# Mutating a nanobody against a DUF4440 domain-containing protein

Our target is a DUF4440 domain-containing protein: MLDDLLQLEHQGWQSLCDGTGADFYGRIMTEDAVMVLAHGQVFDRRAVIDSLNDAPGWRTYDISEERLVTLGHDDAAIVYTGRGYRAEGAPEFVALMSSVYTRKNGSWRLVLYQQTPVPVQ

Our starting nanobody, numbered sequentially rather than by an antibody scheme: QVQLVESGGGLVQAGGSLRLSCAASGASGIFIDFTWFRQAPGKEREFVAAVNTITGTTTYLPSVKGRFTISRDNAKNTVYLQMSSLKPEDTAVYYCGGKRSYPFSGGEYKEYWGQGTQVTVSS

Modelled complex:
């Protein structure tokens, strides 16, 4: 369960590096899923897709300190520290992420994504 | 393909009123702010009014303060500029602009601009 969800988080971050994030999150988010973002806004699925089509990509990323929070057989959350890098050196974006998933028809779907910002510098 | 589309411009006599609208199309997204600018022939673009969508704070060009009101429909990606006591010097093309953030952002934003709507105030 943890490994499956962690692999999905890696796929998500990789999609933000290669410019395919709108396709990835558009597929994995449920129709009523939301992202509660570090900059203080709540985006629904459409807003995530539309904004990611115009977003600059990350050069690379890092996931660390991952843990599973079990809610049930088909429901779980993964909590981790995410880092985004645009240039060499320090990350430009650091946040504590909570991704809540539900399994539908054998596939994990994202229902809630929350970012708790960590100040950089 | 997020686009901002202005409407409501036209010809009006001095002292008259117009209401400009700016609607986002191709997006269900949330903007950080909306801004109105104007440009008269042969002049630089001039800030007119802005609203911050998170705080509700408004700002105005001093020469329009008290005559123009910017407002937003919180349920829509639509902003309005209510213009009253119009003067010939308000004649310009009025542009709507907006800033959007993205998921996974440390404070960066993307700016969007409309094509403009003509306002002509006759003396």
């Amino acid at each position: 369960m943890l490994d499956d969800l962690l692999q999905l988080e890696h796929q998500g971050w990789q999609s933000l590096c290669d410019g395919t994030g709108a396709d990835f999150y558009g597929r994995i988010m449920t129709e009523d899923a939301v992202m509660v973002l570090a900059h203080g806004q709540v985006f629904d699925r459409r807003a995530v897709i539309d904004s990611l089509n115009d977003a600059p990509g990350w050069r690379t990323y890092d996931i660390s300190e991952e843990r599973l929070v079990t809610l049930g057989h088909d429901d779980a959350a993964i909590v981790y520290t995410g880092r985004g890098y645009r240039a060499e050196g320090a990350p430009e974006f650091v946040a504590l992420m909570s991704s809540v998933y539900t399994r539908k028809n054998g596939s994990w779907r994202l229902v809630l994504y929350q970012q708790t910002p960590v100040p950089v510098q | 393909q997020v686009q901002l589309v202005e409407s409501g411009g036209g010809l009006v006599q001095a002292g008259g009123s117009l209401r400009l609208s700016c609607a986002a199309s191709g997006a269900s997204g949330i903007f950080i702010d909306f801004t109105w600018f104007r440009q008269a022939p042969g002049k630089e673009r001039e800030f007119v009014a802005a609203v911050n969508t998170i705080t509700g704070t408004t700002t105005y060009l001093p020469s329009v303060k008290g005559r123009f009101t910017i407002s937003r429909d919180n349920a829509k990606n639509t902003v309005y500029l209510q213009m009253s006591s119009l003067k010939p010097e308000d004649t310009a093309v009025y542009y709507c602009g907006g800033k959007r953030s993205y998921p996974f952002s440390g404070g960066e934003y993307k700016e969007y601009w409309g094509q403009g709507t003509q306002v002509t105030v006759s003396s």

Every structure and every effect on binding here is a computed prediction, plausible perhaps, but never measured.

## Mutant 1

The starting binder, our first template, has no reliable pose and so no contacts to read. Does changing Phe31 to Val in CDR1 and Ser101 to Lys in CDR3 improve its fit?

No, predicted binding worsens. The mutant cannot be placed either, so contacts offer no explanation. We keep the template.

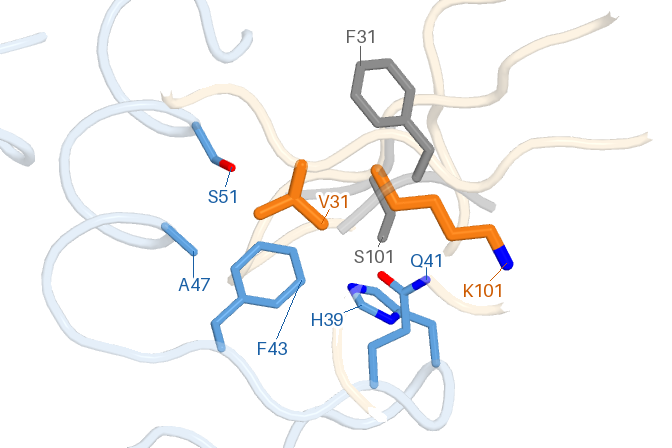
Phe31 to Val and Ser101 to Lys, with old side chains gray, new ones orange, and target residues including His39, Gln41 and Phe43 blue. Throughout, dashed lines are the polar contacts of just the one model drawn; the discussion ignores those that don't recur across predictions.

## Mutant 2

We still have no contacts to guide us. Were the binder to carry Phe34 to Leu in CDR1, plus Pro103 to Thr, Ser105 to Gly and Gly106 to Leu in CDR3, how would it fare?

Likely better, and this becomes the template. A pose emerges in which Thr103 rests against target Leu37 and Leu52, hydrogen-bonds to target Ser51, and makes backbone bonds to target Ser51 and Gln115. Leu106 meets target Ala38, His39 and Phe93, Gly105 grazes the surface, and Leu34 has no lasting contact. Threonine supplies a backbone NH and a hydroxyl that proline lacks, which may help, though we cannot credit one mutation alone.

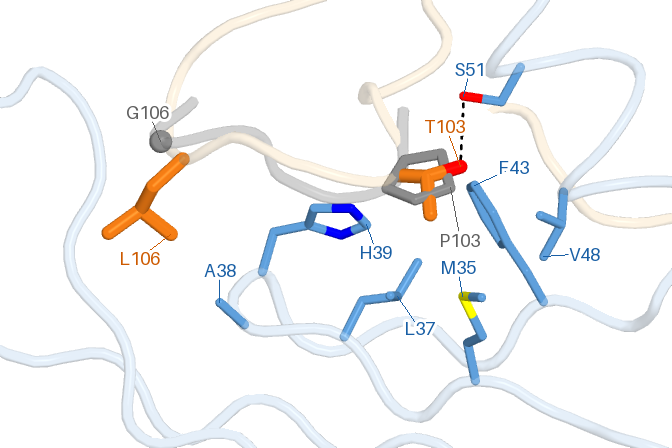
Pro103 to Thr and Gly106 to Leu, with target Leu37, Ala38, His39 and Ser51.

## Mutant 3

In CDR3, Tyr102 lies against target Ala55 and Pro56, and its backbone hydrogen-bonds to target His39. Can we order Tyr102 to Thr without worrying about losing binding?

No, predicted binding drops, and the template stays. The pose becomes uncertain, perhaps because short, branched threonine cannot cover the surface that the ring does.

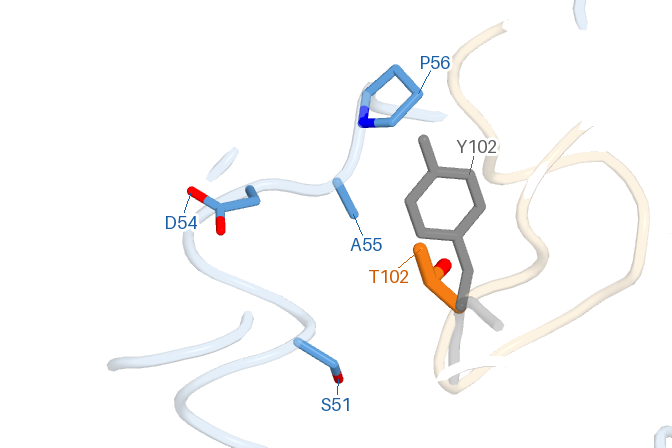
Tyr102 to Thr, with target Asp54, Ala55 and Pro56.

## Mutant 4

Binder Arg100 forms a salt bridge with target Asp54 and bonds to the backbone of target Asp50. Binder Tyr112 also bonds to that Asp54, while Tyr102 and Leu106 sit as described. Would Arg100 to Thr, Tyr102 to Asn, Leu106 to Ile and Tyr112 to Asn, all in CDR3, make a stronger or weaker candidate?

Weaker, the prediction suggests, so we discard it. No dependable pose remains. Removing a charge and two rings may cost too much, but the effects cannot be separated.

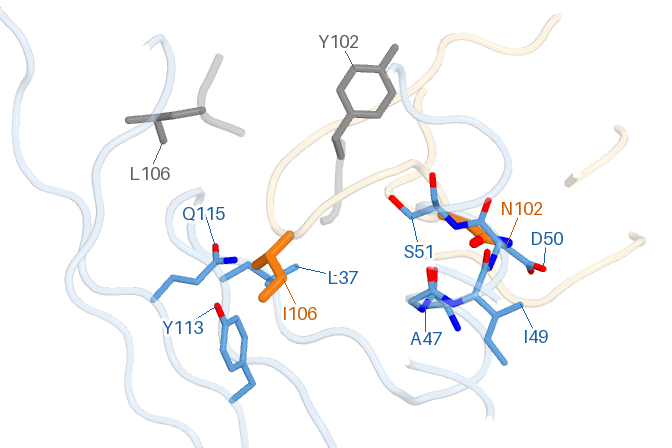
Leu106 to Ile and Tyr102 to Asn, laid onto the template's pose, with target Leu37, Ser51 and Gln115.

## Mutant 5

Next to Arg100 and its salt bridge, binder Ser101 touches target His39. Do Arg100 to Tyr and Ser101 to Lys improve complementarity?

No, computed binding worsens, and the template stands. The binder has no clear placement; two bulky neighbours may crowd this part of CDR3.

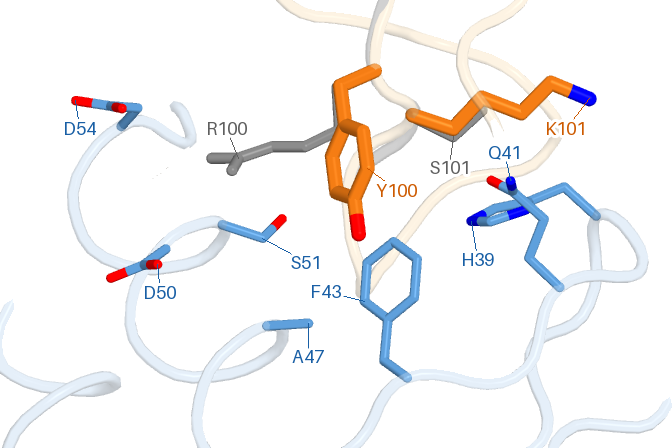
Arg100 to Tyr and Ser101 to Lys, with target His39, Asp50 and Asp54.

## Mutant 6

Ser28 in CDR1 has no stable contact, while binder Tyr102 meets target His39, Ala55 and Pro56. How would the binder fare with Ser28 to Leu and Tyr102 to Phe?

Far better, by prediction, giving us a new template. Leu28 still makes no stable contact, and Phe102 retains target His39 and Pro56. New backbone hydrogen bonds join binder Val2, Ala27 and Phe31 to target Asp54, Asp50 and Gln41, respectively, although some CDR3 packing is lost. Dropping the hydroxyl may let the binder settle differently, or Leu28 may reshape CDR1.

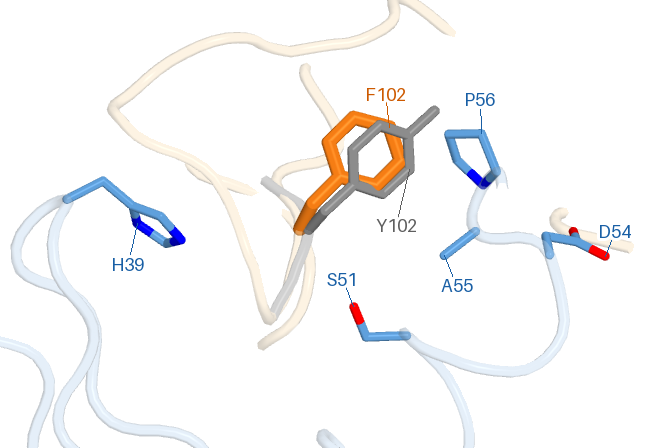
Tyr102 to Phe, with target His39, Ala55 and Pro56.

## Mutant 7

Leu106 in CDR3 now leans on target Phe93. Can we safely order something as modest as Leu106 to Ile?

No, predicted binding falls sharply, so leucine stays. Ile106 touches more of the target, reaching Ala38, Phe93 and Pro117, and binder Glu108 gains a salt bridge with target Arg86. Yet binder Val2 loses its bond to target Asp54, and binder Thr103 leaves target Phe43. Branching nearer the backbone may shift the loop unfavorably. Extra contacts need not mean a better fit.

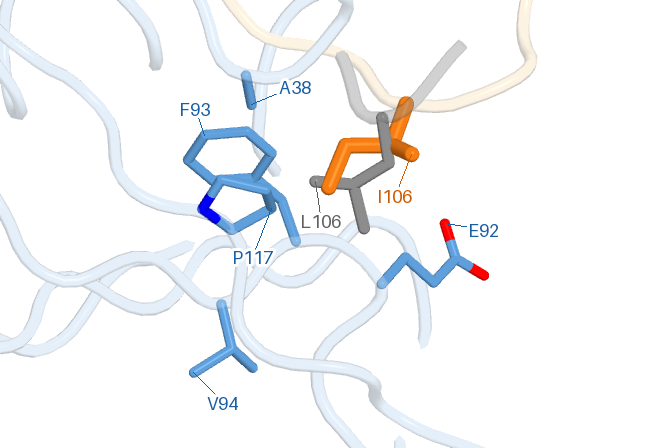
Leu106 to Ile, with target Ala38, Phe93 and Pro117.

## Mutant 8

Ile30 in CDR1 covers target Ala47 and Ser51, and binder Arg100 now bonds to that serine's backbone. Would Ile30 to Tyr with Arg100 to Glu be stronger or weaker?

Much weaker, the model suggests, and we keep neither. The pose is unresolved. Glutamate may be repelled by target Asp50 and Asp54, and tyrosine may be too large for its spot.

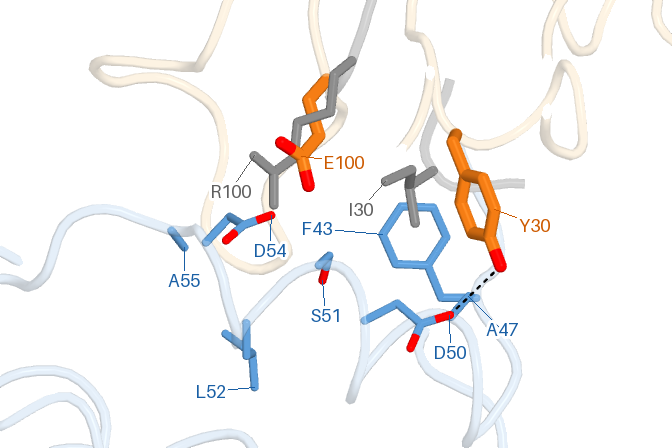
Ile30 to Tyr and Arg100 to Glu, with target Ala47, Asp50, Ser51 and Asp54.

## Mutant 9

Asp33 in CDR1 has no steady partner, and Ile54 in CDR2 touches target Gln41. In CDR3, Thr103 engages target Phe43, Ser51, Leu52 and Gln115, and Leu106 meets target Phe93. Do Asp33 to Ala, Ile54 to Val, Thr103 to Ala and Leu106 to Gly improve the fit?

No, predicted binding is far worse, and the template remains. No convincing pose survives, plausibly because three contacting side chains shrink at once.

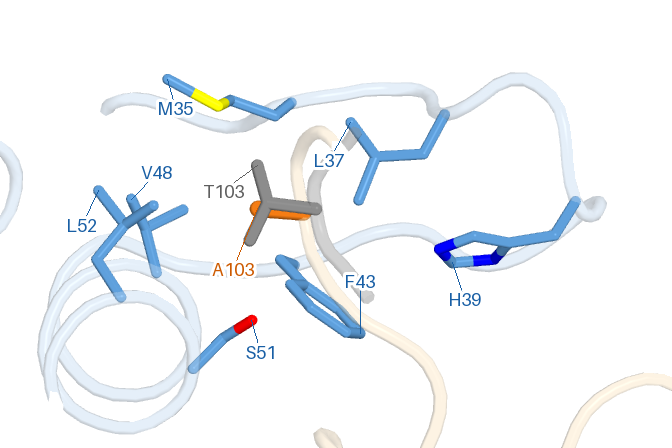
Thr103 to Ala, with target Phe43, Ser51 and Leu52.

## Mutant 10

Binder Arg100 donates a hydrogen bond to the backbone of target Ser51. With only Arg100 to Met, how would the binder compare?

Likely on par with the template, which we keep. Met100 lies against target Asp54, and binder Ser101 gains a backbone bond to target Ser51, while other packing comes and goes. The positive charge appears dispensable in this template.

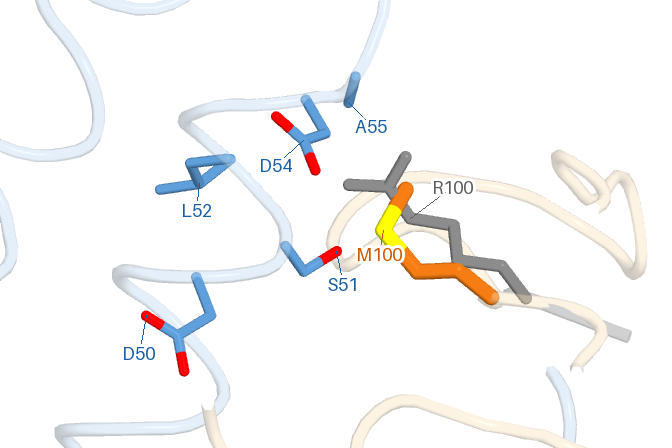
Arg100 to Met, with target Asp50, Ser51 and Asp54.

## Mutant 11

In CDR1, Gly29 makes a backbone bond to target Gln41, and Ile30 sits on target Ala47 and Ser51. Can we order Gly29 to Ser and Ile30 to Asn without risking binding?

No, binding is expected to drop, so we pass. Ser29 preserves the bond, but Asn30 keeps only target Ala47, and binder Val2, Ala27 and Arg100 lose hydrogen bonds despite new packing elsewhere. Polar asparagine may seat the loop less well than isoleucine.

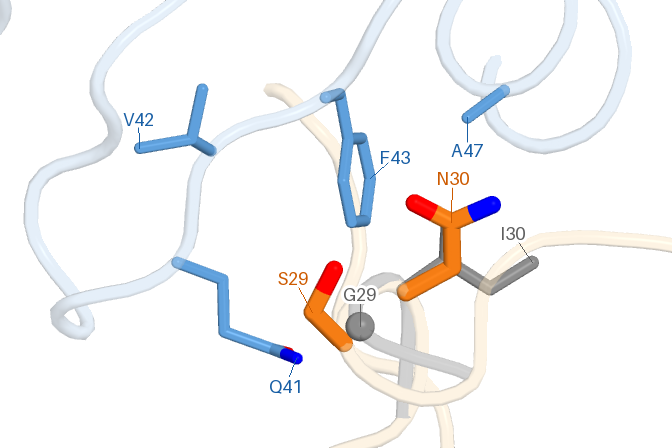
Ile30 to Asn and Gly29 to Ser, with the template laid onto the new pose beside target Gln41, Phe43 and Ala47.

## Mutant 12

Binder Gly29 still bonds to target Gln41, while Thr55 in CDR2 has no regular contact. Would Gly29 to Ser with Thr55 to Asp make a stronger or weaker candidate?

Stronger, the prediction says, and it becomes the template. Ser29 keeps the backbone bond, Asp55 finds no steady partner, and binder Thr103 loses touch with target Phe43. These contacts do not explain the gain, but the result points to Asn30 as the likelier problem in the previous mutant.

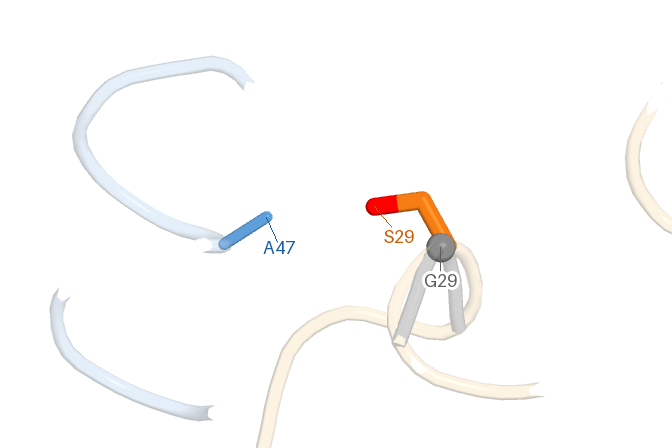
Gly29 to Ser, with target Ala47.

## Mutant 13

Binder Ser29 bonds to target Gln41, and Gly105 in CDR3 just brushes target Ala38, His39 and Phe93. Does reverting Ser29 to Gly while changing Gly105 to Tyr improve complementarity?

No, modelled binding worsens greatly, and we keep the template. The pose is no longer trustworthy. Since earlier templates hold a pose with Gly29, suspicion falls on Tyr105, where the loop may need glycine's small size or flexibility.

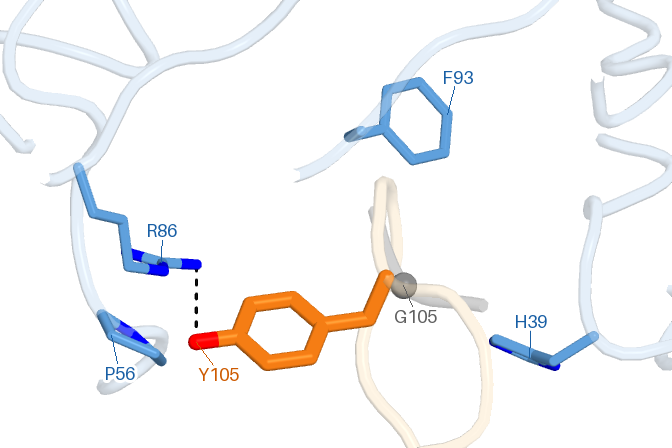
Gly105 to Tyr, with target His39, Pro56, Arg86 and Phe93.

## Mutant 14

In CDR1, Gly26 and Phe31 skim target Asp50 and Gln41, respectively. Binder Thr103 holds target Ser51, Leu52 and Gln115, and Leu106 meets target Phe93. How would Gly26 to Ile, Phe31 to Ile, Thr103 to Ile and Leu106 to Tyr fare together?

Far worse, by prediction, so none is kept. Ile26 presses on target Asp50, while Ile31 disengages. Ile103 reaches a hydrophobic patch including target Met35, Leu37 and Phe43, keeping the backbone bonds but losing the side-chain bond to target Ser51. Tyr106 adds bonds to the backbone of target Val94 and Val118, and binder Val2 loses its bond to target Asp54. Added bulk may displace the binder, or the missing hydroxyl may matter; we cannot tell which.

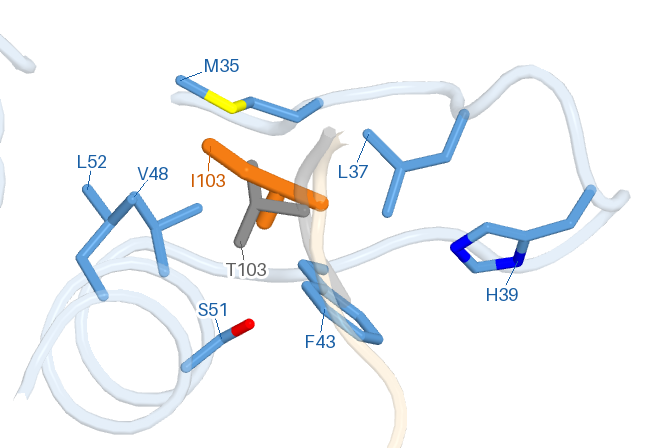
Thr103 to Ile, with target Met35, Leu37, Phe43 and Ser51.

## Mutant 15

Binder Arg100 still bonds to the backbone of target Ser51. Can we order Arg100 to Gly, removing the whole side chain, without losing binding?

Yes, predicted binding improves, and we adopt it. Gly100 has no persistent contact, but binder Ser101 gains a backbone bond to target Ser51. Binder Gln1 and Thr103 now reach target Asp54 and Val48, respectively, though Ile30 leaves target Ser51. Since methionine makes little difference, glycine's size or flexibility probably matters more than the loss of charge.

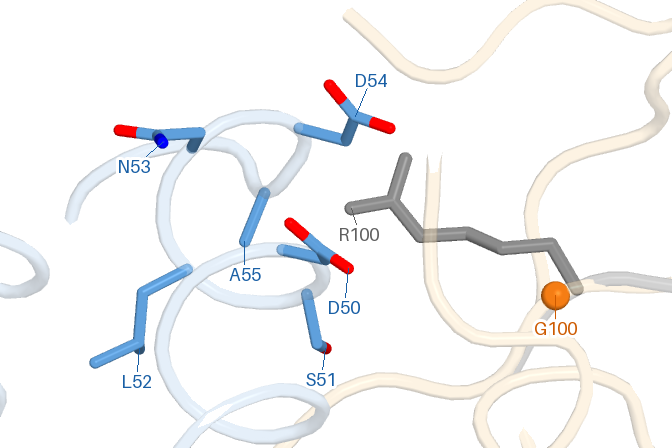
Arg100 to Gly, with target Asp50, Ser51 and Asp54.

## What does this target want?

Mutant 15 is the best design overall, predicted to bind far better than the start: QVQLVESGGGLVQAGGSLRLSCAASGALSIFIDLTWFRQAPGKEREFVAAVNTIDGTTTYLPSVKGRFTISRDNAKNTVYLQMSSLKPEDTAVYYCGGKGSFTFGLGEYKEYWGQGTQVTVSS

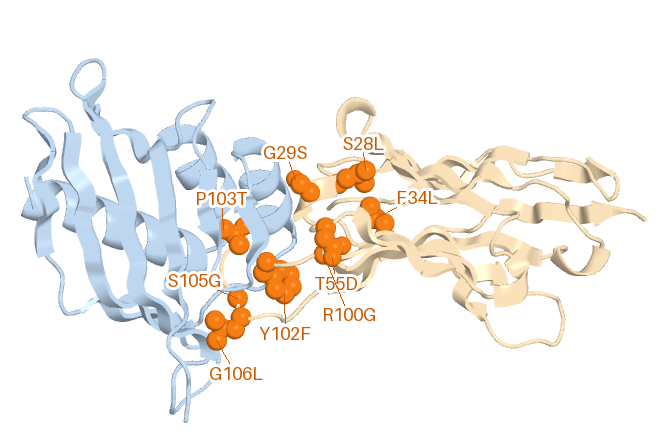
The final complex, with the target pale blue, the binder pale orange, and side chains that differ from the start as orange spheres.

This binder carries forward Leu28, Ser29, Leu34, Asp55, Gly100, Phe102, Thr103, Gly105 and Leu106.

The predictions favor a largely hydrophobic CDR3 held by hydrogen bonds. Phe102 supplies a ring against target Ala55 and Pro56, Thr103 a small polar side chain for target Ser51, and Leu106 a nonpolar partner for target Phe93. Binder Phe104, never mutated, nestles among target residues including Trp13, Tyr25, Trp58 and Tyr113, and looks like the central anchor. Glycine is favored at binder positions 100 and 105.

Around that core, the predictions favor hydrophobic Ile30 against target Phe43 and Ala47, and backbone bonds from CDR1 and the binder's N-terminus to target Gln41, Asp50 and Asp54.

In the binder, they disfavor threonine at 102 and isoleucine at 106. Less certainly, because these come in combinations, they argue against bulk at 105, glutamate at 100, and the replacements tried for Ile30 and Thr103.